Biochemist: The target is a ThiS family protein from Halarsenatibacter silvermanii.

Target sequence: MKVRVRLFGHLKNYRPEESRETEIDLPAGSQLGDLVDELEIPREELQFSLLLVNGNQADLDKTLQKEDLVSFATVAEGG

Starting nanobody binder: QVQLVESGGGLVQAGGSLRLSCAASGYLGDILFLGWFRQAPGKEREGVAAMNNPGNGALYADSVKGRFTISRDKGKNTVYLQMDSLKPEDTATYYCAAGREGFEESDVDQWGQGTQVTVSS

Backbone model:
Amino acid sequence: MKVRVRLFGHLKNYRPEESRETEIDLPAGSQLGDLVDELEIPREELQFSLLLVNGNQADLDKTLQKEDLVSFATVAEGG
Amino acid sequence: QVQLVESGGGLVQAGGSLRLSCAASGYLGDILFLGWFRQAPGKEREGVAAMNNPGNGALYADSVKGRFTISRDKGKNTVYLQMDSLKPEDTATYYCAAGREGFEESDVDQWGQGTQVTVSS
Repeated sequence: MKVRVRLFGHLKNYRPEESRETEIDLPAGSQLGDLVDELEIPREELQFSLLLVNGNQADLDKTLQKEDLVSFATVAEGG
Repeated sequence: QVQLVESGGGLVQAGGSLRLSCAASGYLGDILFLGWFRQAPGKEREGVAAMNNPGNGALYADSVKGRFTISRDKGKNTVYLQMDSLKPEDTATYYCAAGREGFEESDVDQWGQGTQVTVSS
């Protein structure tokens, strides 16, 4: 199944391509934590992030569905 | 298009409290975040707090954690920023902001007019 992924702030370093949104293929029944692992994001990097599935806050055990929009959001301070 | 109107700014002594309000109007269906930025004189505009559109998740800048609380009124398109234990360093123009994709300054699709918060010693 394909899900849509957006990475912000310091998590931009884990984008698989130079795009604000990337499609990621996962096995059916995959959870948000499986997506985190696929993107190679260390769990400690999520400590100050808000994880959204279709705009709703979700935990790593959230089961993903085909075409879900997953956002890894931060509050970025100006540089 | 979304319109944002801030209120609640003012002058307060250090240690005091203020509550900012942001009334959002127009089409909100594709807004992902509502929240607050601030800009002090001579500094870049920085993120302060953000809340997802459903209101079940919040983010805070480290400098305001434990002192500021973002909240949303159920049934109204109004976001609040409760600011407690205010410090002179919190003096800034505070802007309400809406983003459809994220809550970085470059992701903000709509800005409010700004409201001044001044914290005196």

Structural biologist: All the structures and outcomes here are computed predictions, with nothing measured in a lab.

Biochemist: The first trial is D107→Y, in the binder's CDR3. What happens?

Structural biologist: The aspartate forms a salt bridge with target R20. With tyrosine, predicted binding is essentially unchanged, so the starting design stays. The ring lies against target F8 and R20, and that packing may make up for the lost charge pair.

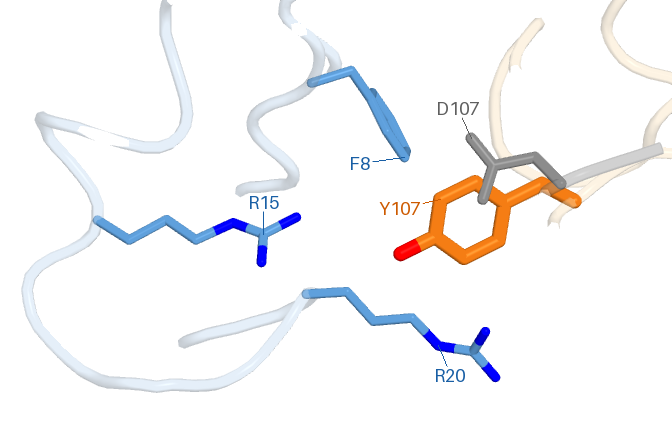
D107→Y, with the old side chain gray, the new one orange, and target F8, R15 and R20 blue. Only one of the repeated predictions is pictured each time, with dashes for its possible hydrogen bonds; only those that persist from model to model count as bonds in the text.

Biochemist: What about N56→D, in CDR2?

Structural biologist: The binder's asparagine hydrogen bonds to the backbone of target Q57. Predicted binding is improved, making this the best design so far. Aspartate keeps that bond, adds another to the target's own N56, and rests against both residues. With nearly the same shape and two accepting oxygens, it probably suits this polar patch better.

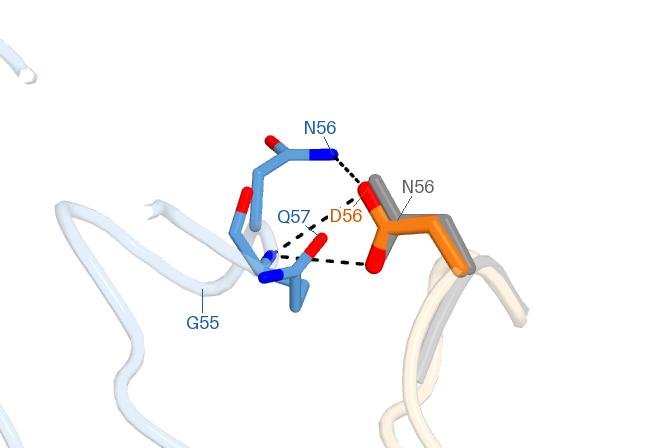
N56→D beside target G55, N56 and Q57.

Biochemist: With D56 carried forward, how does E104→K in CDR3 fare?

Structural biologist: The glutamate makes a salt bridge with target K12 and a hydrogen bond to the backbone of target G9. The predicted effect is strongly negative, and no reliable binding arrangement emerges. Lysine likely forfeits both interactions while bringing two positive charges together.

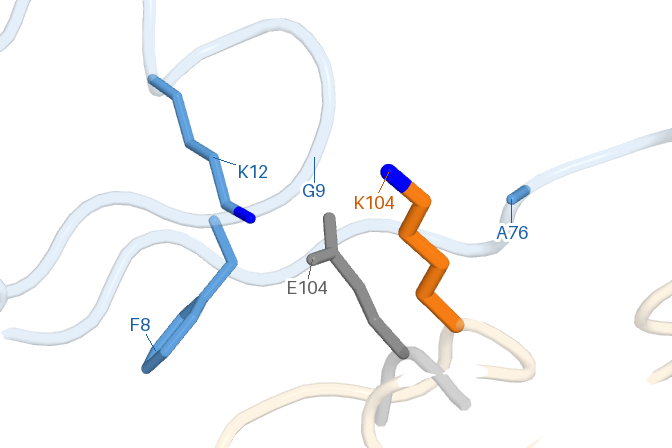
E104→K near target F8, G9, K12 and A76.

Biochemist: And L59→F, in CDR2?

Structural biologist: The leucine nestles among target S49, L50, A73, T74 and V75. Predicted binding is reduced. The complex is too uncertain to read new contacts from, but a larger, flat ring may fit poorly where a branched side chain sits comfortably.

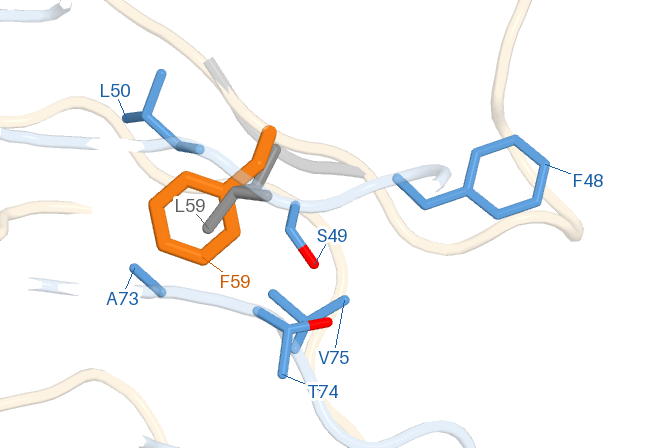
L59→F among target F48, S49, L50, A73, T74 and V75.

Biochemist: What does G57→I do in the same loop?

Structural biologist: The glycine only grazes target L50 and Q57. Isoleucine sharply reduces predicted binding, and the binder cannot be placed with confidence. The loop may need glycine's flexibility, or its lack of a side chain, to lie close to the target.

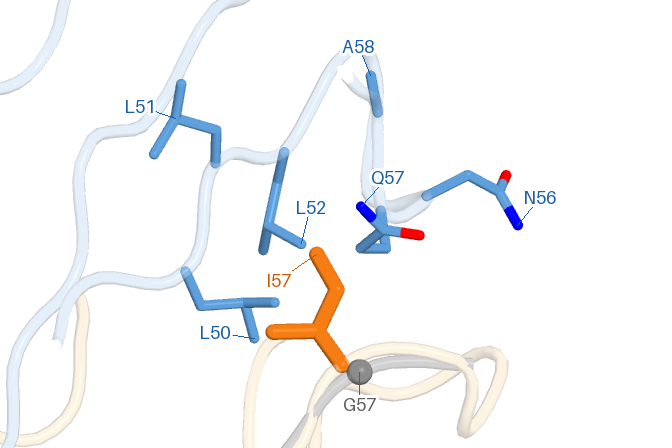
G57→I laid onto the earlier design's pose, near target L50, L52, N56 and Q57.

Biochemist: How about F33→L, in CDR1?

Structural biologist: The phenylalanine packs against target L52 and A73. The predicted effect is positive, and L33 joins D56 in the best design so far. Leucine only brushes target L50, L52 and A73. Binder L32 also loses its packing against target G55, as do binder P54 and D56 against target N56. A smaller residue might relieve crowding, but the contacts don't explain the gain.

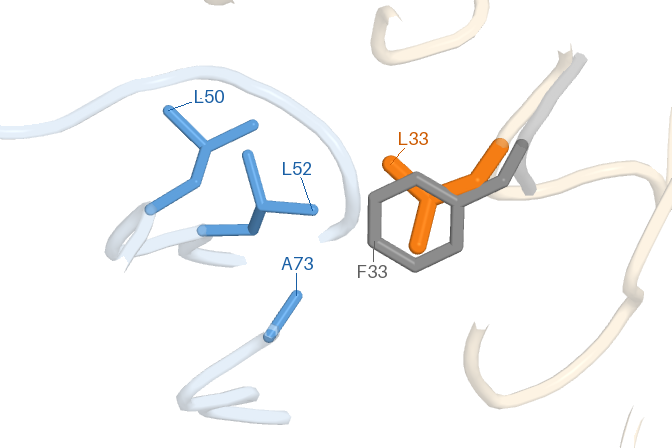
F33→L facing target L50, L52 and A73.

Biochemist: On that design, what comes of N52→D in CDR2?

Structural biologist: The binder's asparagine leans on target L52 and hydrogen bonds to the backbone of target G55. Predicted binding is greatly reduced, with no dependable model of the complex. The amide probably donates a hydrogen bond to a backbone carbonyl, which a charged aspartate cannot do.

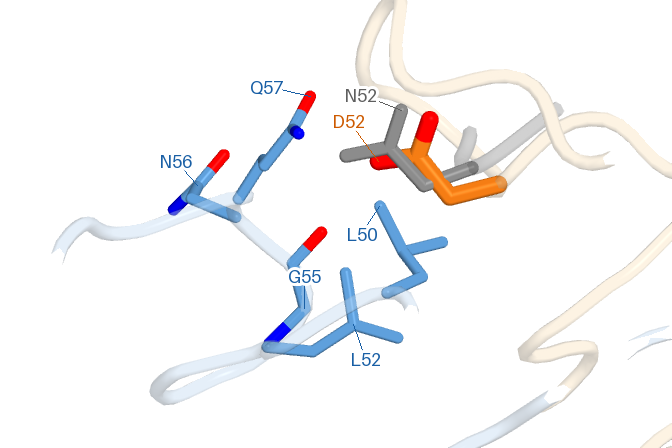
N52→D beside target L50, L52, G55, N56 and Q57.

Biochemist: And N52→L at the same position?

Structural biologist: This replaces the same contacts with target L52 and G55. The predicted effect is strongly negative, and the binder's placement is uncertain. Leucine is about the right size but has no polar group, which suggests that hydrophobic bulk cannot stand in for the hydrogen bond.

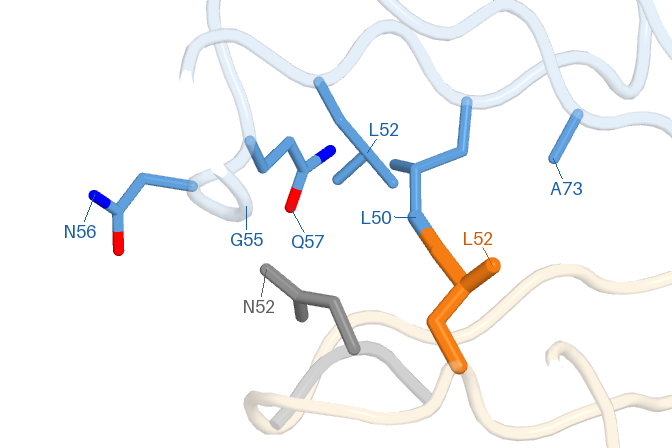
N52→L near target L50, L52, G55 and A73.

Biochemist: What happens with A50→V, also in CDR2?

Structural biologist: The alanine makes only faint contact with target V75. Valine improves predicted binding and is carried forward with L33 and D56. It touches target T74 and V75 lightly, while other contacts shift: binder L33 now packs against target A73, and binder L59 trades target A73 for F48. Binder E46 no longer holds its negative charge close to target E77, although a backbone hydrogen bond from binder S63 to that residue is lost. The gain may come from this resettling more than from valine's own contacts.

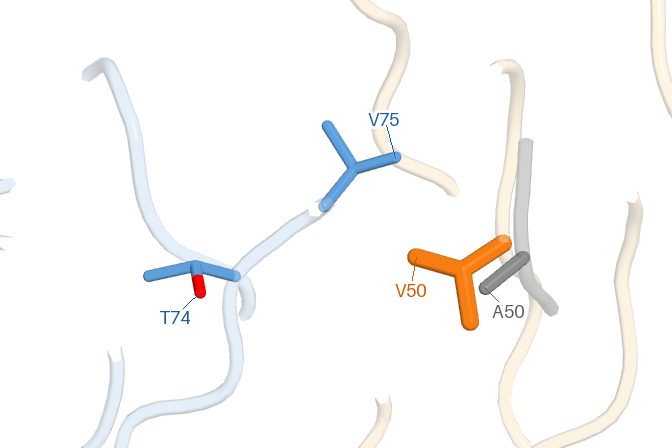
A50→V next to target T74 and V75.

Biochemist: How does G57→E compare with that design?

Structural biologist: The glycine is just within reach of target L50 and Q57. Predicted binding is much reduced. Glutamate packs against both, but binder P54 loses its packing on target G55, and binder D56 loses its packing and backbone hydrogen bond with target Q57. The added side chain seems to pry its neighbours away.

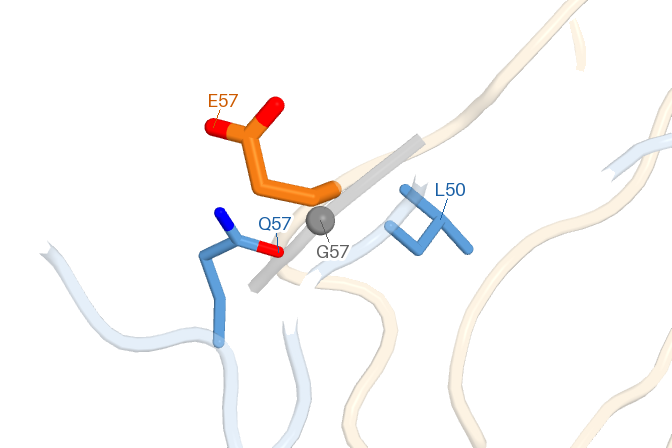
G57→E beside target L50 and Q57.

Biochemist: Over in CDR3, what about G102→A?

Structural biologist: This glycine skims target F8. The predicted effect is about neutral, so the mutation is not kept. The new methyl group settles against the aromatic ring, apparently adding too little to matter.

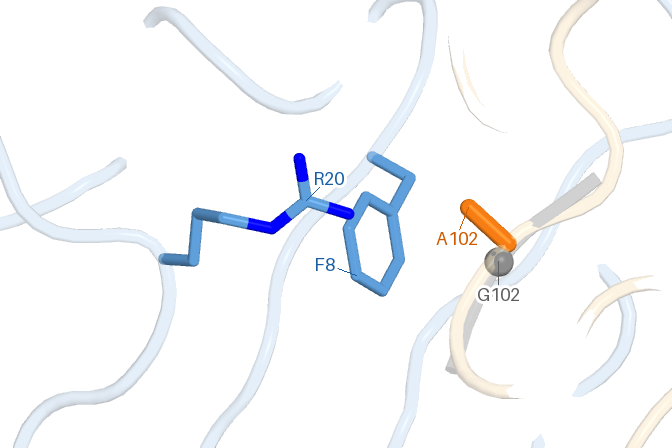
G102→A near target F8 and R20.

Biochemist: And G102→W?

Structural biologist: The starting point is the same slight contact with target F8. Tryptophan greatly reduces predicted binding. For all its size, it hardly touches F8. Binder F37 gains packing against target A76, but binder E104 loses its hydrogen bond to the backbone of target G9. The loop may tolerate a methyl group yet have to shift for a bulky ring.

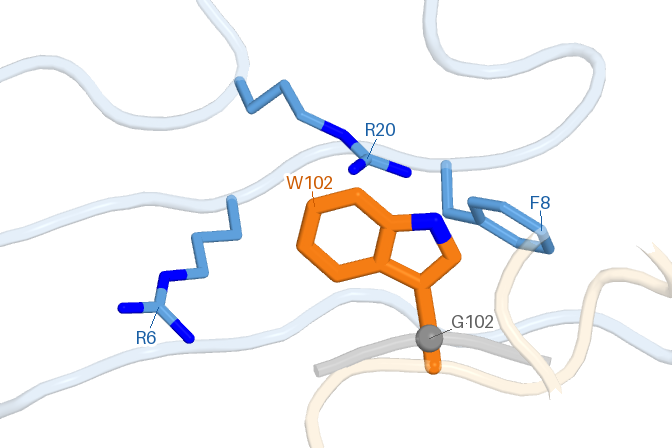
G102→W with target R6, F8 and R20.

Biochemist: Back in CDR2, how does N52→Q fare?

Structural biologist: The asparagine still contacts target L52 and the backbone of target G55. The predicted effect is very negative, leaving no trustworthy structure. Glutamine keeps the amide but extends it by one carbon, so the group's exact placement probably matters as well as its chemistry.

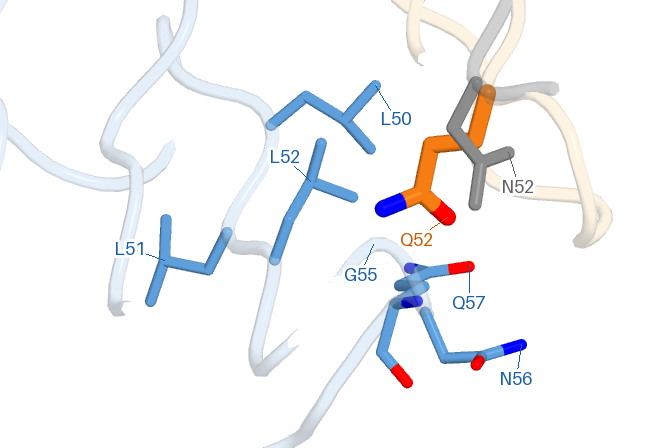
N52→Q laid onto the earlier design's pose, near target L50, L52, G55 and N56.

Biochemist: What does P54→T do, two residues along?

Structural biologist: The proline rests on target G55. Predicted binding is reduced. Threonine hydrogen bonds to target N56 instead, which may not repay the loss of proline's packing and its restraint on the loop.

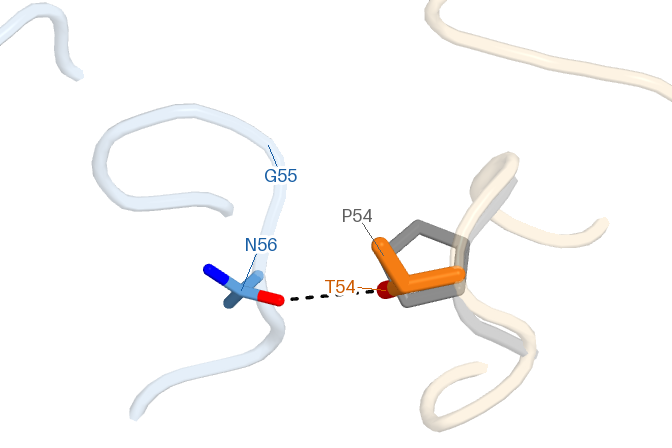
P54→T beside target G55 and N56.

Biochemist: And L32→I, in CDR1?

Structural biologist: In the best design so far, this leucine packs against target L52 and, once again, G55. The mutation has a negative predicted effect. Isoleucine only grazes target R6 and L52, and binder E101 loses a salt bridge with target R6. Branching closer to the backbone likely spoils the fit, despite the similar hydrophobicity.

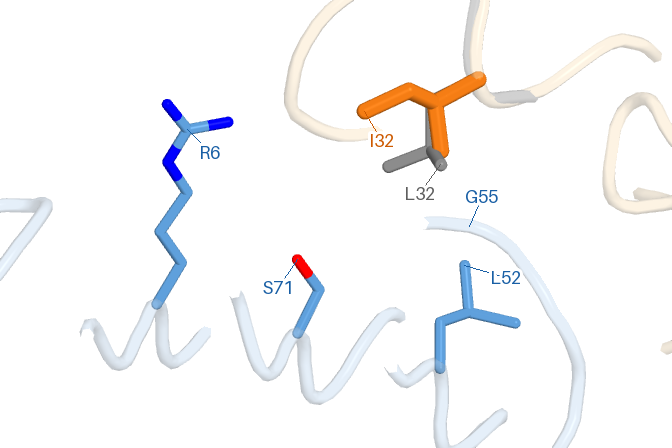
L32→I among target R6, L52, G55 and S71.

Biochemist: What about R100→W, in CDR3?

Structural biologist: The arginine has only marginal contact with target R6. Predicted binding is sharply reduced. Tryptophan's contact is just as slight, while the neighbouring binder E101 loses both its packing and its salt bridge with R6. The binder's arginine may therefore act indirectly, helping to position E101.

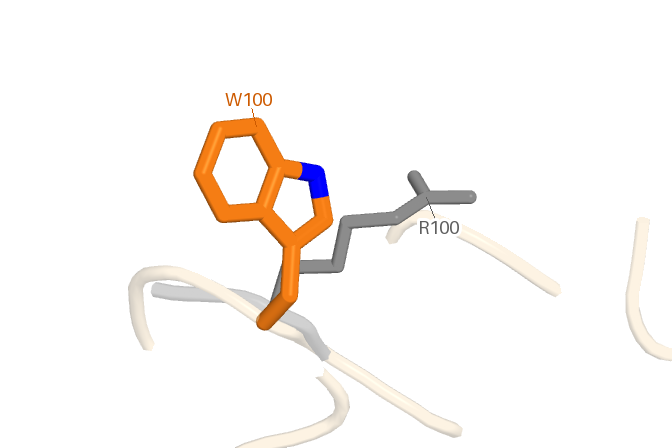
R100→W, with no target residue close enough to be drawn.

Biochemist: How does G57→V turn out in CDR2?

Structural biologist: The glycine lightly touches target L50 and Q57, as before. The predicted effect is strongly negative. Valine presses against both, and binder P54 and D56 lose the same contacts as with glutamate. Since charged and hydrophobic replacements fare alike, the likely problem is space or backbone shape.

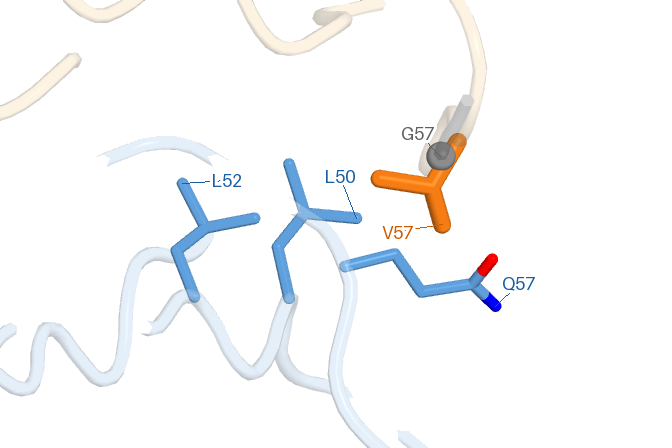
G57→V near target L50, L52 and Q57.

Biochemist: And N52→L, now that the binder carries V50?

Structural biologist: The asparagine's partners remain target L52 and the G55 backbone. Predicted binding is again greatly reduced, and no convincing complex appears. The resettled interface seems just as dependent on that hydrogen bond.

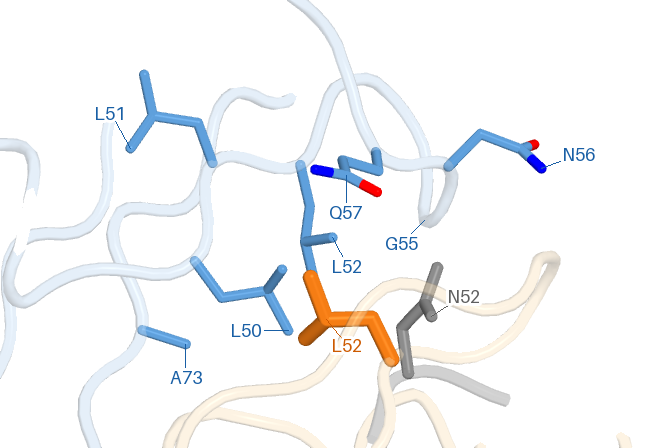
N52→L laid onto the earlier design's pose, near target L50, L52, G55 and A73.

Biochemist: Which design is best overall?

Structural biologist: The one with F33→L + A50→V + N56→D. Its predicted binding is greatly improved over the start, though confidence in the modelled interface is only moderate.

Final sequence: QVQLVESGGGLVQAGGSLRLSCAASGYLGDILLLGWFRQAPGKEREGVAVMNNPGDGALYADSVKGRFTISRDKGKNTVYLQMDSLKPEDTATYYCAAGREGFEESDVDQWGQGTQVTVSS

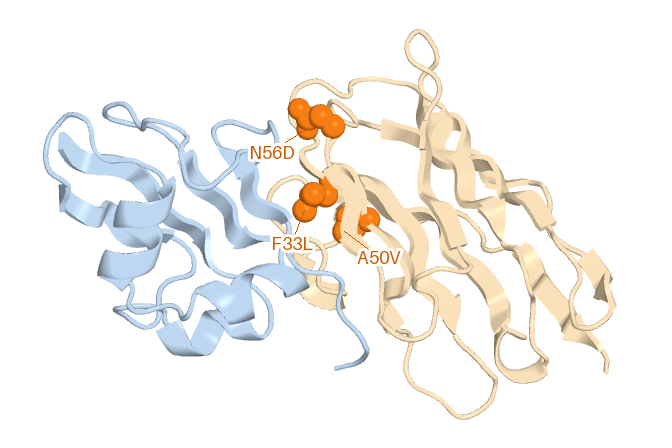
The whole final complex, with the target pale blue, the binder pale orange, and the side chains that differ from the start as orange spheres.

Biochemist: So what does this target want from a binder?

Structural biologist: The predictions favor a closely fitted CDR2 along target G55, N56 and Q57. On the binder, that means asparagine at 52 and aspartate at 56 for hydrogen bonds, with proline at 54 and glycine at 57, probably for loop shape. Against the hydrophobic surface around target L50, L52, A73 and V75, they favor medium-sized aliphatic side chains: leucine at binder positions 32, 33 and 59, and valine at 50.

In CDR3, the modelled interface pairs acidic side chains with basic ones: binder E101 with target R6 and R20, and binder E104 with target K12. Binder position 107 accepts aspartate or tyrosine, and 102 glycine or alanine. The predictions argue against a positive charge at binder 104, aromatic bulk at 33, 59, 100 or 102, and replacing N52 or G57. They also suggest that a new contact is worth little if it costs neighbouring residues theirs.